# Mutational analysis of a minibinder against WhiE protein I

The target is WhiE protein I, a bacterial protein, and the binder is a 92-residue minibinder.

Target sequence: MSVSEVETPGGGLRILFFARVAEGGEADFLAAYERIRHKVAQAPGHVLDQLCQSPVDPREWLITSEWETPAHYQTWANGHRFSELSDPIVETTVSREHRPYLVRRSTT

Starting binder: DDDDDIDGYKVLDSYTHYFFFEKDGKWIELKVQLYKVKDKDGDIFIHARMTYYDKNGKEHEEDEIYDYTASFSDIIKYDFYKRKDYVLENNQ

This is the structural model for those sequences.
């Protein structure tokens, strides 16, 4: 993928965090998420956070969040809290993928 | 959850993180992939791969090896800071 131009569509940023939970690790994974969810929700510009589980593979999970702007997310992410938030999740999972998306359209 | 090999190694653990940052009106992506792997001799280490695209669309890949005891979160944090300036220099 080539470098793309910055576009200001007036929309937010959506983060997708895919995780495969360790065998037998579901309770610890849920506890890790519970410890962080409300702290993240207090961040300026945080819009929503959802924990989702695959209906066909119970070890496949998705944490998705929406931020009002990419700048809000970047300010929060740069605040030296990455390891404090990610380590509990990393310890209960065997693979993770973190992907950002610019929100181009929203329908409510 | 079975093996995804990297050059014939067994993958025990992985973490992929896509960073993005803005420079001169453009969004630049930096993909960091960490794999904890076991080779055929039973030795375990972490293979970190960074991927980005320059202004001409050409893919660049760089690899580093870390001791198996290194933290994924620390590597991701340090790779972002270490590599951001390098990526920006190659997209001037």

The site centres on the target strand running from Val94 to Pro100, beside a helical surface bearing Phe82, Asp87 and Val90. The binder's first strand pairs with that strand through backbone hydrogen bonds, while its helix meets target Phe82. All structures and binding outcomes described here come from computation, and none is measured. Each mutant is built on and compared with the current lead, initially the starting binder.

## 1. p.His17Phe

Binder His17, in the first strand, touches target Phe82 and hydrogen-bonds to His98. With phenylalanine there, computed binding goes down sharply. The new ring meets His98 without the hydrogen bond, and target Phe82 trades its contacts with binder positions 17 and 73 for one with Tyr15. Both changes may contribute.

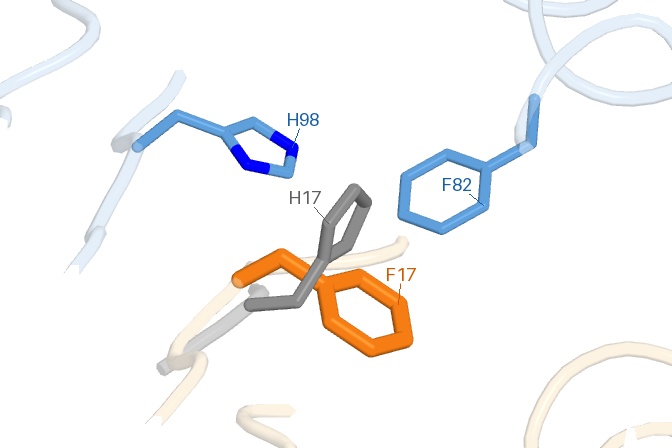
The p.His17Phe site, with the old side chain in gray, the new one in orange, and target Phe82 and His98 in blue. These views use one predicted model apiece and draw its polar contacts as dashes; only those that persist from model to model count as bonds in the text.

## 2. p.His17Met

Flexible methionine replaces the same histidine beside target Phe82 and His98. The mutant ranks lower. The binder shifts, and Met17 retains only packing against His98, suggesting again that the hydrogen bond or the Phe82 contact matters in this setting.

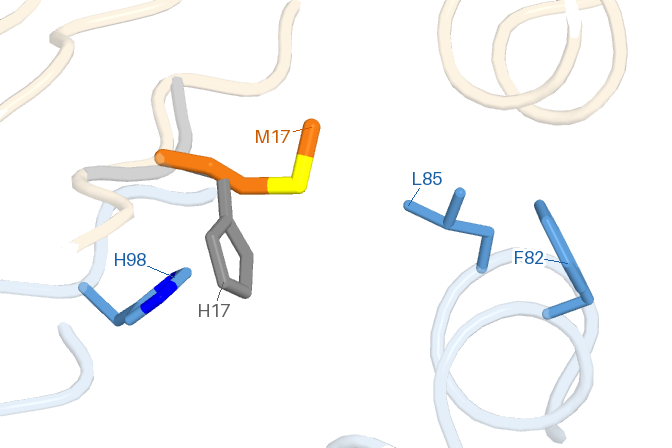
Mutation p.His17Met with target Phe82, Leu85 and His98.

## 3. p.Gly25Arg

Binder Gly25 lies in a loop that grazes target Glu5 and Val6. Arginine is predicted to be severely damaging. No reliable binding mode emerges, possibly because the loop needs glycine's small size or backbone freedom.

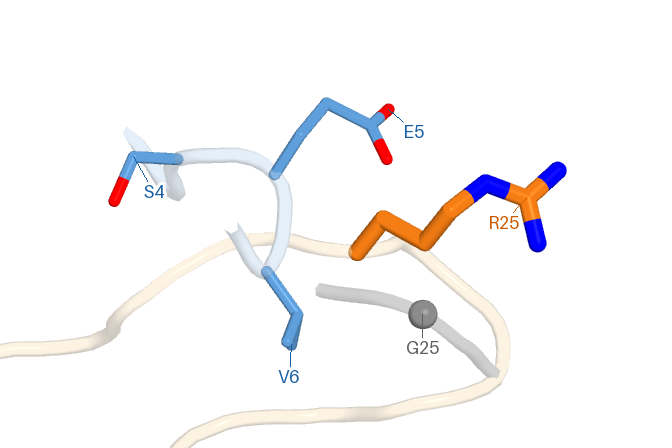
Mutation p.Gly25Arg, overlaid on the current lead's pose, with target Ser4, Glu5 and Val6.

## 4. p.Thr16Asp, p.Tyr18Phe and p.Phe72Glu

Binder Thr16 and Tyr18 pair with the target strand and touch Glu97, and Tyr18 also contacts Pro100 and hydrogen-bonds to Arg99. Phe72, in the binder's helix, brushes target Arg96. The modelled interface deteriorates greatly. The binder moves, strand pairing at both positions gives way, the Arg99 bond disappears, and Glu72 finds no stable partner. Repulsion between Asp16 and target Glu97 is a plausible cause, though not an isolated one.

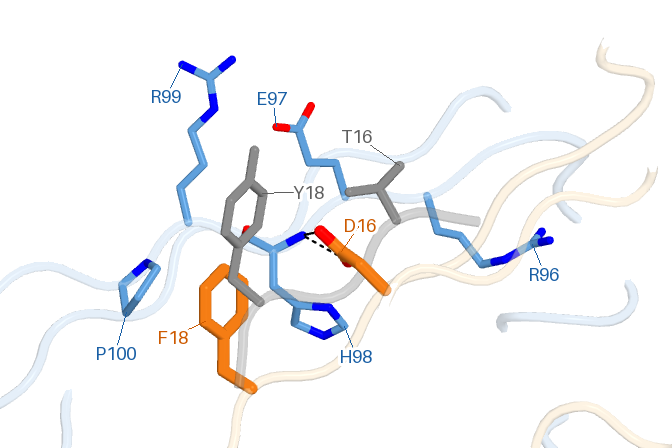
Mutations p.Tyr18Phe and p.Thr16Asp with target Arg96 through Pro100.

## 5. p.Ser14Leu and p.Gly25Leu

Binder Ser14 makes backbone hydrogen bonds with target Val94 and Arg96, while Gly25 sits at the interface's fringe. The double mutant underperforms badly in silico. It cannot be placed with confidence, so contacts do not reveal which leucine is responsible.

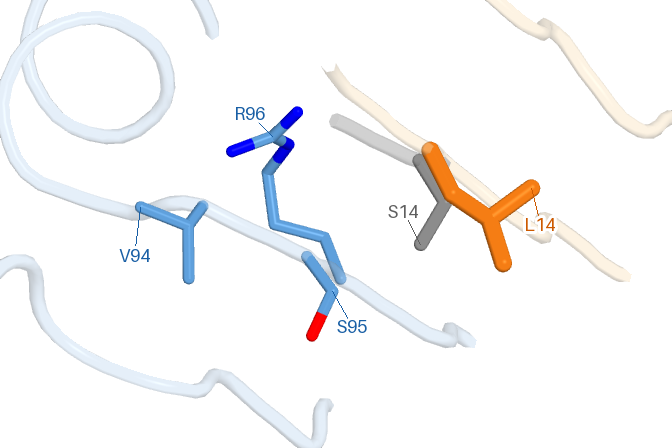
Mutation p.Ser14Leu with target Val94, Ser95 and Arg96.

## 6. p.Ser14His, p.Ile28Glu and p.Glu29Asp

The strand-pairing Ser14 changes alongside two residues of the binder's second strand that have no lasting target contact. This mutant ranks far lower. His14 leans on target Ser95 and keeps a hydrogen bond to Arg96, but loses its backbone-to-backbone pairing. That loss could be costly, as could the effect of a charge at position 28 on the binder's fold.

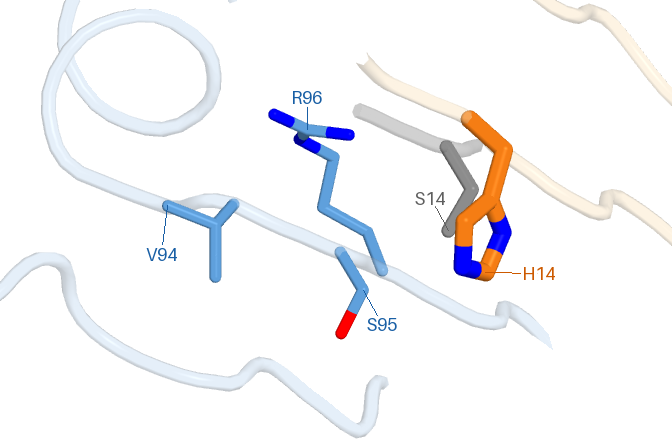
Mutation p.Ser14His with target Val94, Ser95 and Arg96.

## 7. p.Asp1Pro and p.Asp13Tyr

Binder Asp1 has no stable target partner, whereas Asp13, in the first strand, touches target Val94 and forms a salt bridge with Arg96. Computed binding falls steeply, and no dependable pose remains. Tyrosine cannot preserve the salt bridge, which may be part of the reason.

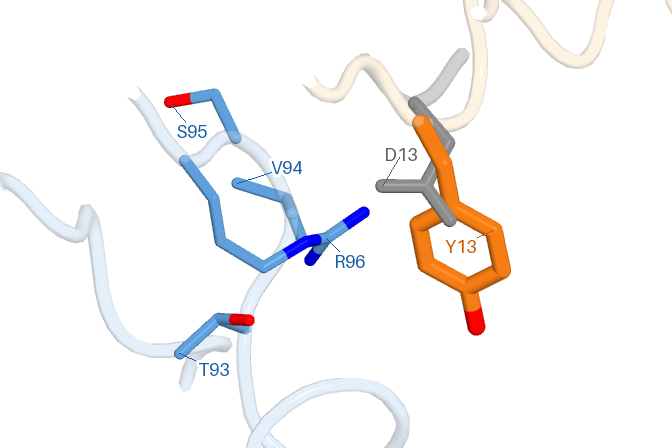
Mutation p.Asp13Tyr with target Thr93 through Arg96.

## 8. p.Asp1Trp, p.Leu12Ile and p.His17Thr

Binder Asp1 lies outside the interface, Leu12 skims target Val94, and His17 engages Phe82 and His98. The combination is predicted to be highly damaging. Thr17 hydrogen-bonds to His98 but loses Phe82, the pose changes, and binder Tyr18 gives up its strand pairing. A hydrogen bond to His98 therefore seems insufficient to hold the arrangement.

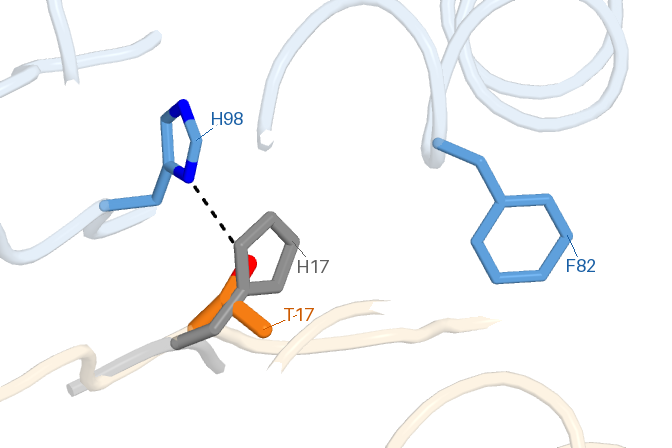
Mutation p.His17Thr with target Phe82 and His98.

## 9. p.Ser14Thr, p.Gly25Phe and p.Phe80Tyr

Binder Ser14 pairs with target Val94 and Arg96, Gly25 lies near Glu5 and Val6, and helical Phe80 just reaches Asn78. In silico, the mutant underperforms by a wide margin. Its placement is uncertain, as with the earlier Gly25 replacements, which casts suspicion on the loop without clearing the other mutations.

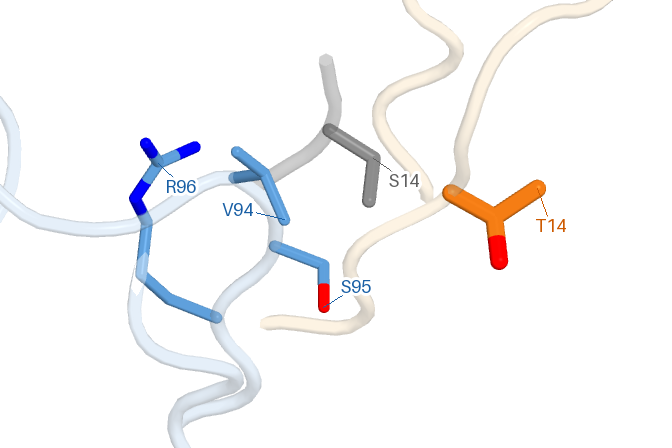
Mutation p.Ser14Thr, overlaid on the current lead's pose, with target Val94, Ser95 and Arg96.

## 10. p.Tyr15His and p.Gly25Arg

Binder Tyr15, which nestles against target Phe17, Val90 and Arg96, changes together with the loop glycine. The mutant ranks much lower and has no convincing pose. Because p.Gly25Arg does this alone, the effect of His15 is unresolved.

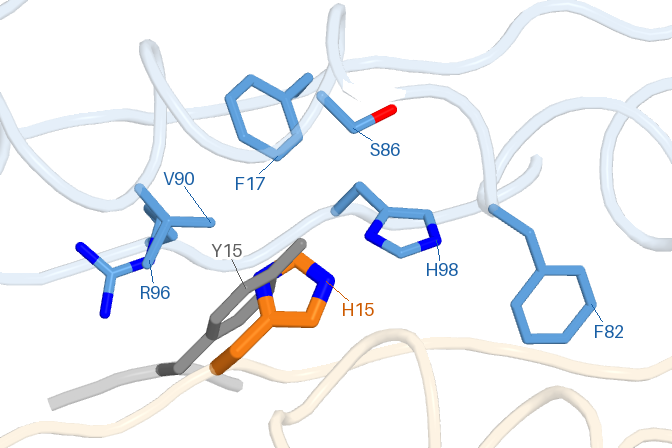
Mutation p.Tyr15His with target residues including Phe17, Val90 and Arg96.

## 11. p.Tyr18Trp

Binder Tyr18 lies across target Glu97, Arg99 and Pro100, hydrogen-bonding to Arg99. Computed binding goes down with tryptophan. The larger ring preserves strand pairing and hydrogen-bonds to Glu97, which apparently does not repay the loss of the Arg99 bond and Pro100 contact.

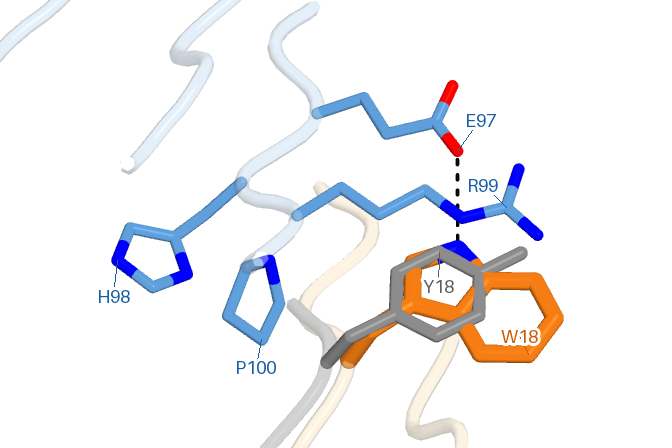
Mutation p.Tyr18Trp with target Glu97 through Pro100.

## 12. p.Tyr15Phe, p.His17Phe and p.Phe72Met

In the current lead, still the starting binder, Tyr15 touches target Phe17, Val90 and Arg96, His17 engages Phe82 and His98, and Phe72 grazes Arg96. The triple mutant outperforms it in silico and becomes the current lead.

Both new phenylalanines keep their predecessors' packing partners, although the His98 hydrogen bond is gone, and Met72 stays peripheral. Binder Lys77 now touches target Phe82 and hydrogen-bonds to the backbone of Ala77. Since p.His17Phe alone ranks far lower, one or both companion mutations probably help its ring fit this largely nonpolar patch.

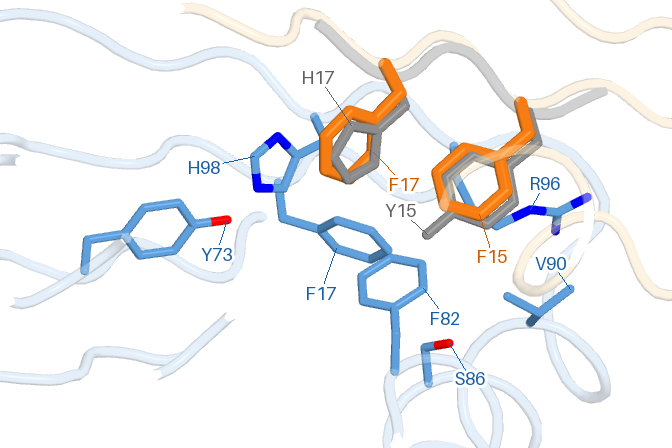
Mutations p.Tyr15Phe and p.His17Phe with target residues including Phe17, Phe82, Val90 and His98.

## 13. p.Phe20Met

In the current lead, first-strand Phe20 rests against target Leu13 and Pro100, and its backbone hydrogen-bonds to Gln74. The modelled interface improves, and the mutation is carried forward. Met20 touches only Pro100, and binder Asp13 and Tyr18 lose contact with target Val94 and Pro100, respectively. However, target Arg81 gains a salt bridge with binder Asp74 and packing with Tyr78, so the benefit may arise indirectly through the helix.

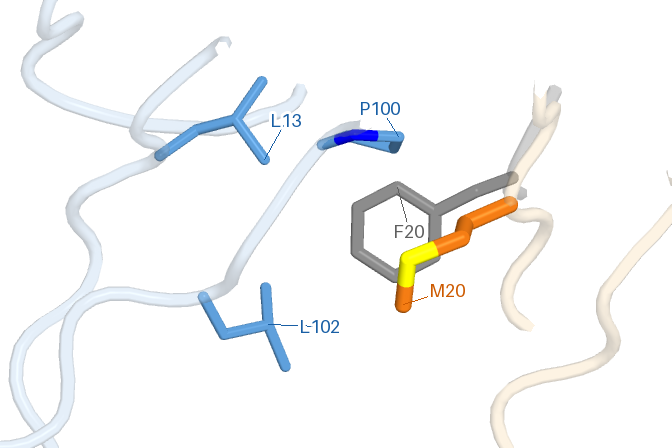
Mutation p.Phe20Met with target Leu13, Pro100 and Leu102.

## 14. p.Phe15Asp

Binder Phe15 now sits among target Phe17, Phe82 and Arg96. Aspartate sends computed binding sharply down. It forms salt bridges with target Arg81 and Arg96, but its aromatic contacts vanish, the binder shifts, and Tyr18 loses its strand pairing. Charge pairing appears to be a poor substitute for hydrophobic packing here.

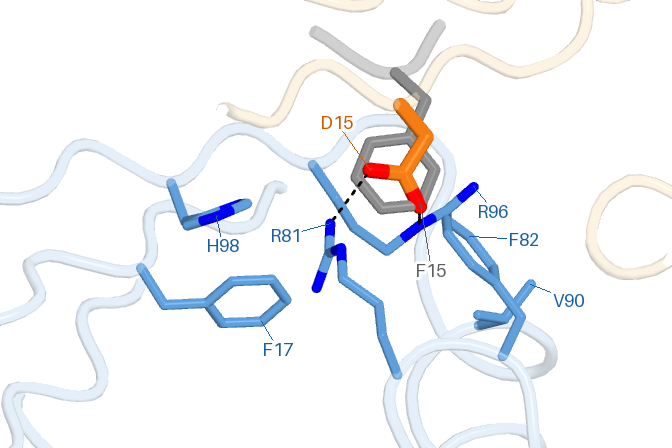
Mutation p.Phe15Asp with target residues including Phe17, Arg81, Phe82 and Arg96.

## 15. p.Asp13Glu and p.Thr16Ile

Binder Asp13 forms a salt bridge with target Arg96, while Thr16 pairs with Arg96 and His98 and touches Glu97. Together the mutations are predicted to be advantageous, and both enter the current lead. Glu13 keeps the bridge and regains contact with Val94, and Ile16 preserves threonine's contacts, although binder Tyr78 leaves target Arg81. Glutamate's reach or isoleucine's preference for strands could explain the gain.

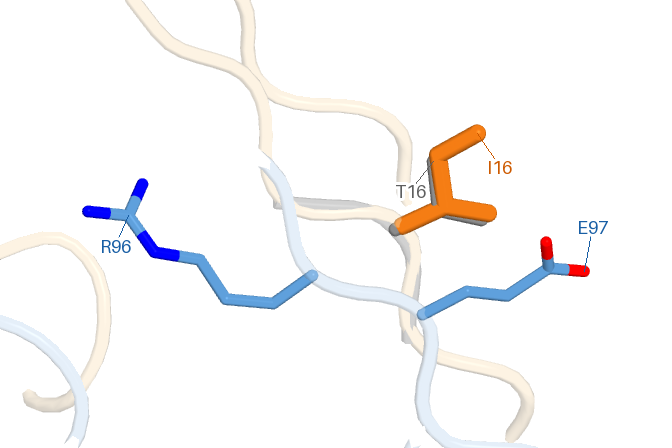
Mutation p.Thr16Ile with target Arg96 and Glu97.

## 16. p.Asp67Pro

Binder Asp67 occupies a loop without persistent target contact. Proline is predicted to be tolerated, ranking about level, and is not carried forward. It too stays clear of the target, which probably accounts for the neutral result.

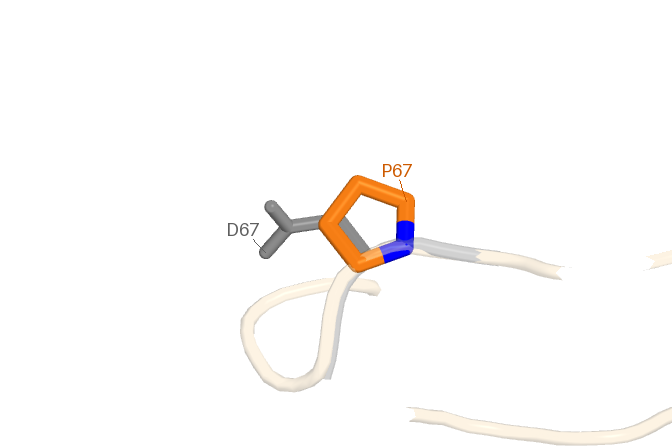
Mutation p.Asp67Pro, with no target residue near enough to draw.

## Final design and predicted preferences

The best design carries p.Asp13Glu, p.Tyr15Phe, p.Thr16Ile, p.His17Phe, p.Phe20Met and p.Phe72Met. It ranks far above the starting binder, and its interface is predicted with confidence.

Final sequence: DDDDDIDGYKVLESFIFYFMFEKDGKWIELKVQLYKVKDKDGDIFIHARMTYYDKNGKEHEEDEIYDYTASMSDIIKYDFYKRKDYVLENNQ

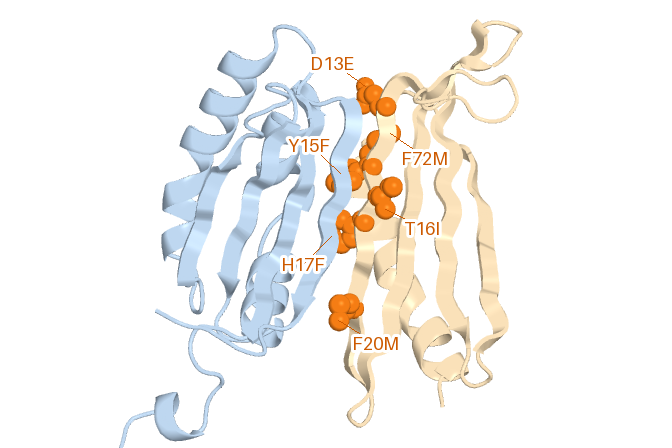
The final complex, with the target in pale blue, the binder in pale orange, and side chains that differ from the start as orange spheres.

The predictions favor a binder strand whose positions 14, 16 and 18 pair with the backbone of target Val94, Arg96 and His98. Along it, they favor serine at 14, threonine or isoleucine at 16, tyrosine at 18 to bond with target Arg99, and an acidic residue at 13 to meet Arg96.

Position 15 suits an aromatic ring against target Phe17 and Val90. Phenylalanine at binder position 17, against target His98, is favored only alongside Phe15 and Met72 among the backgrounds tried. Methionine is preferred to phenylalanine at 20, beside target Pro100. Binder Trp27 adds packing with target Pro70 and Leu102, while helical Ser73 and Lys77 meet target Asp87 and Phe82.

The predictions disfavor aspartate at 15, tryptophan at 18 and replacing His17 on its own. They also argue against bulky replacements for Gly25 and, less certainly, against altering Ser14 or placing a negative charge beside target Glu97.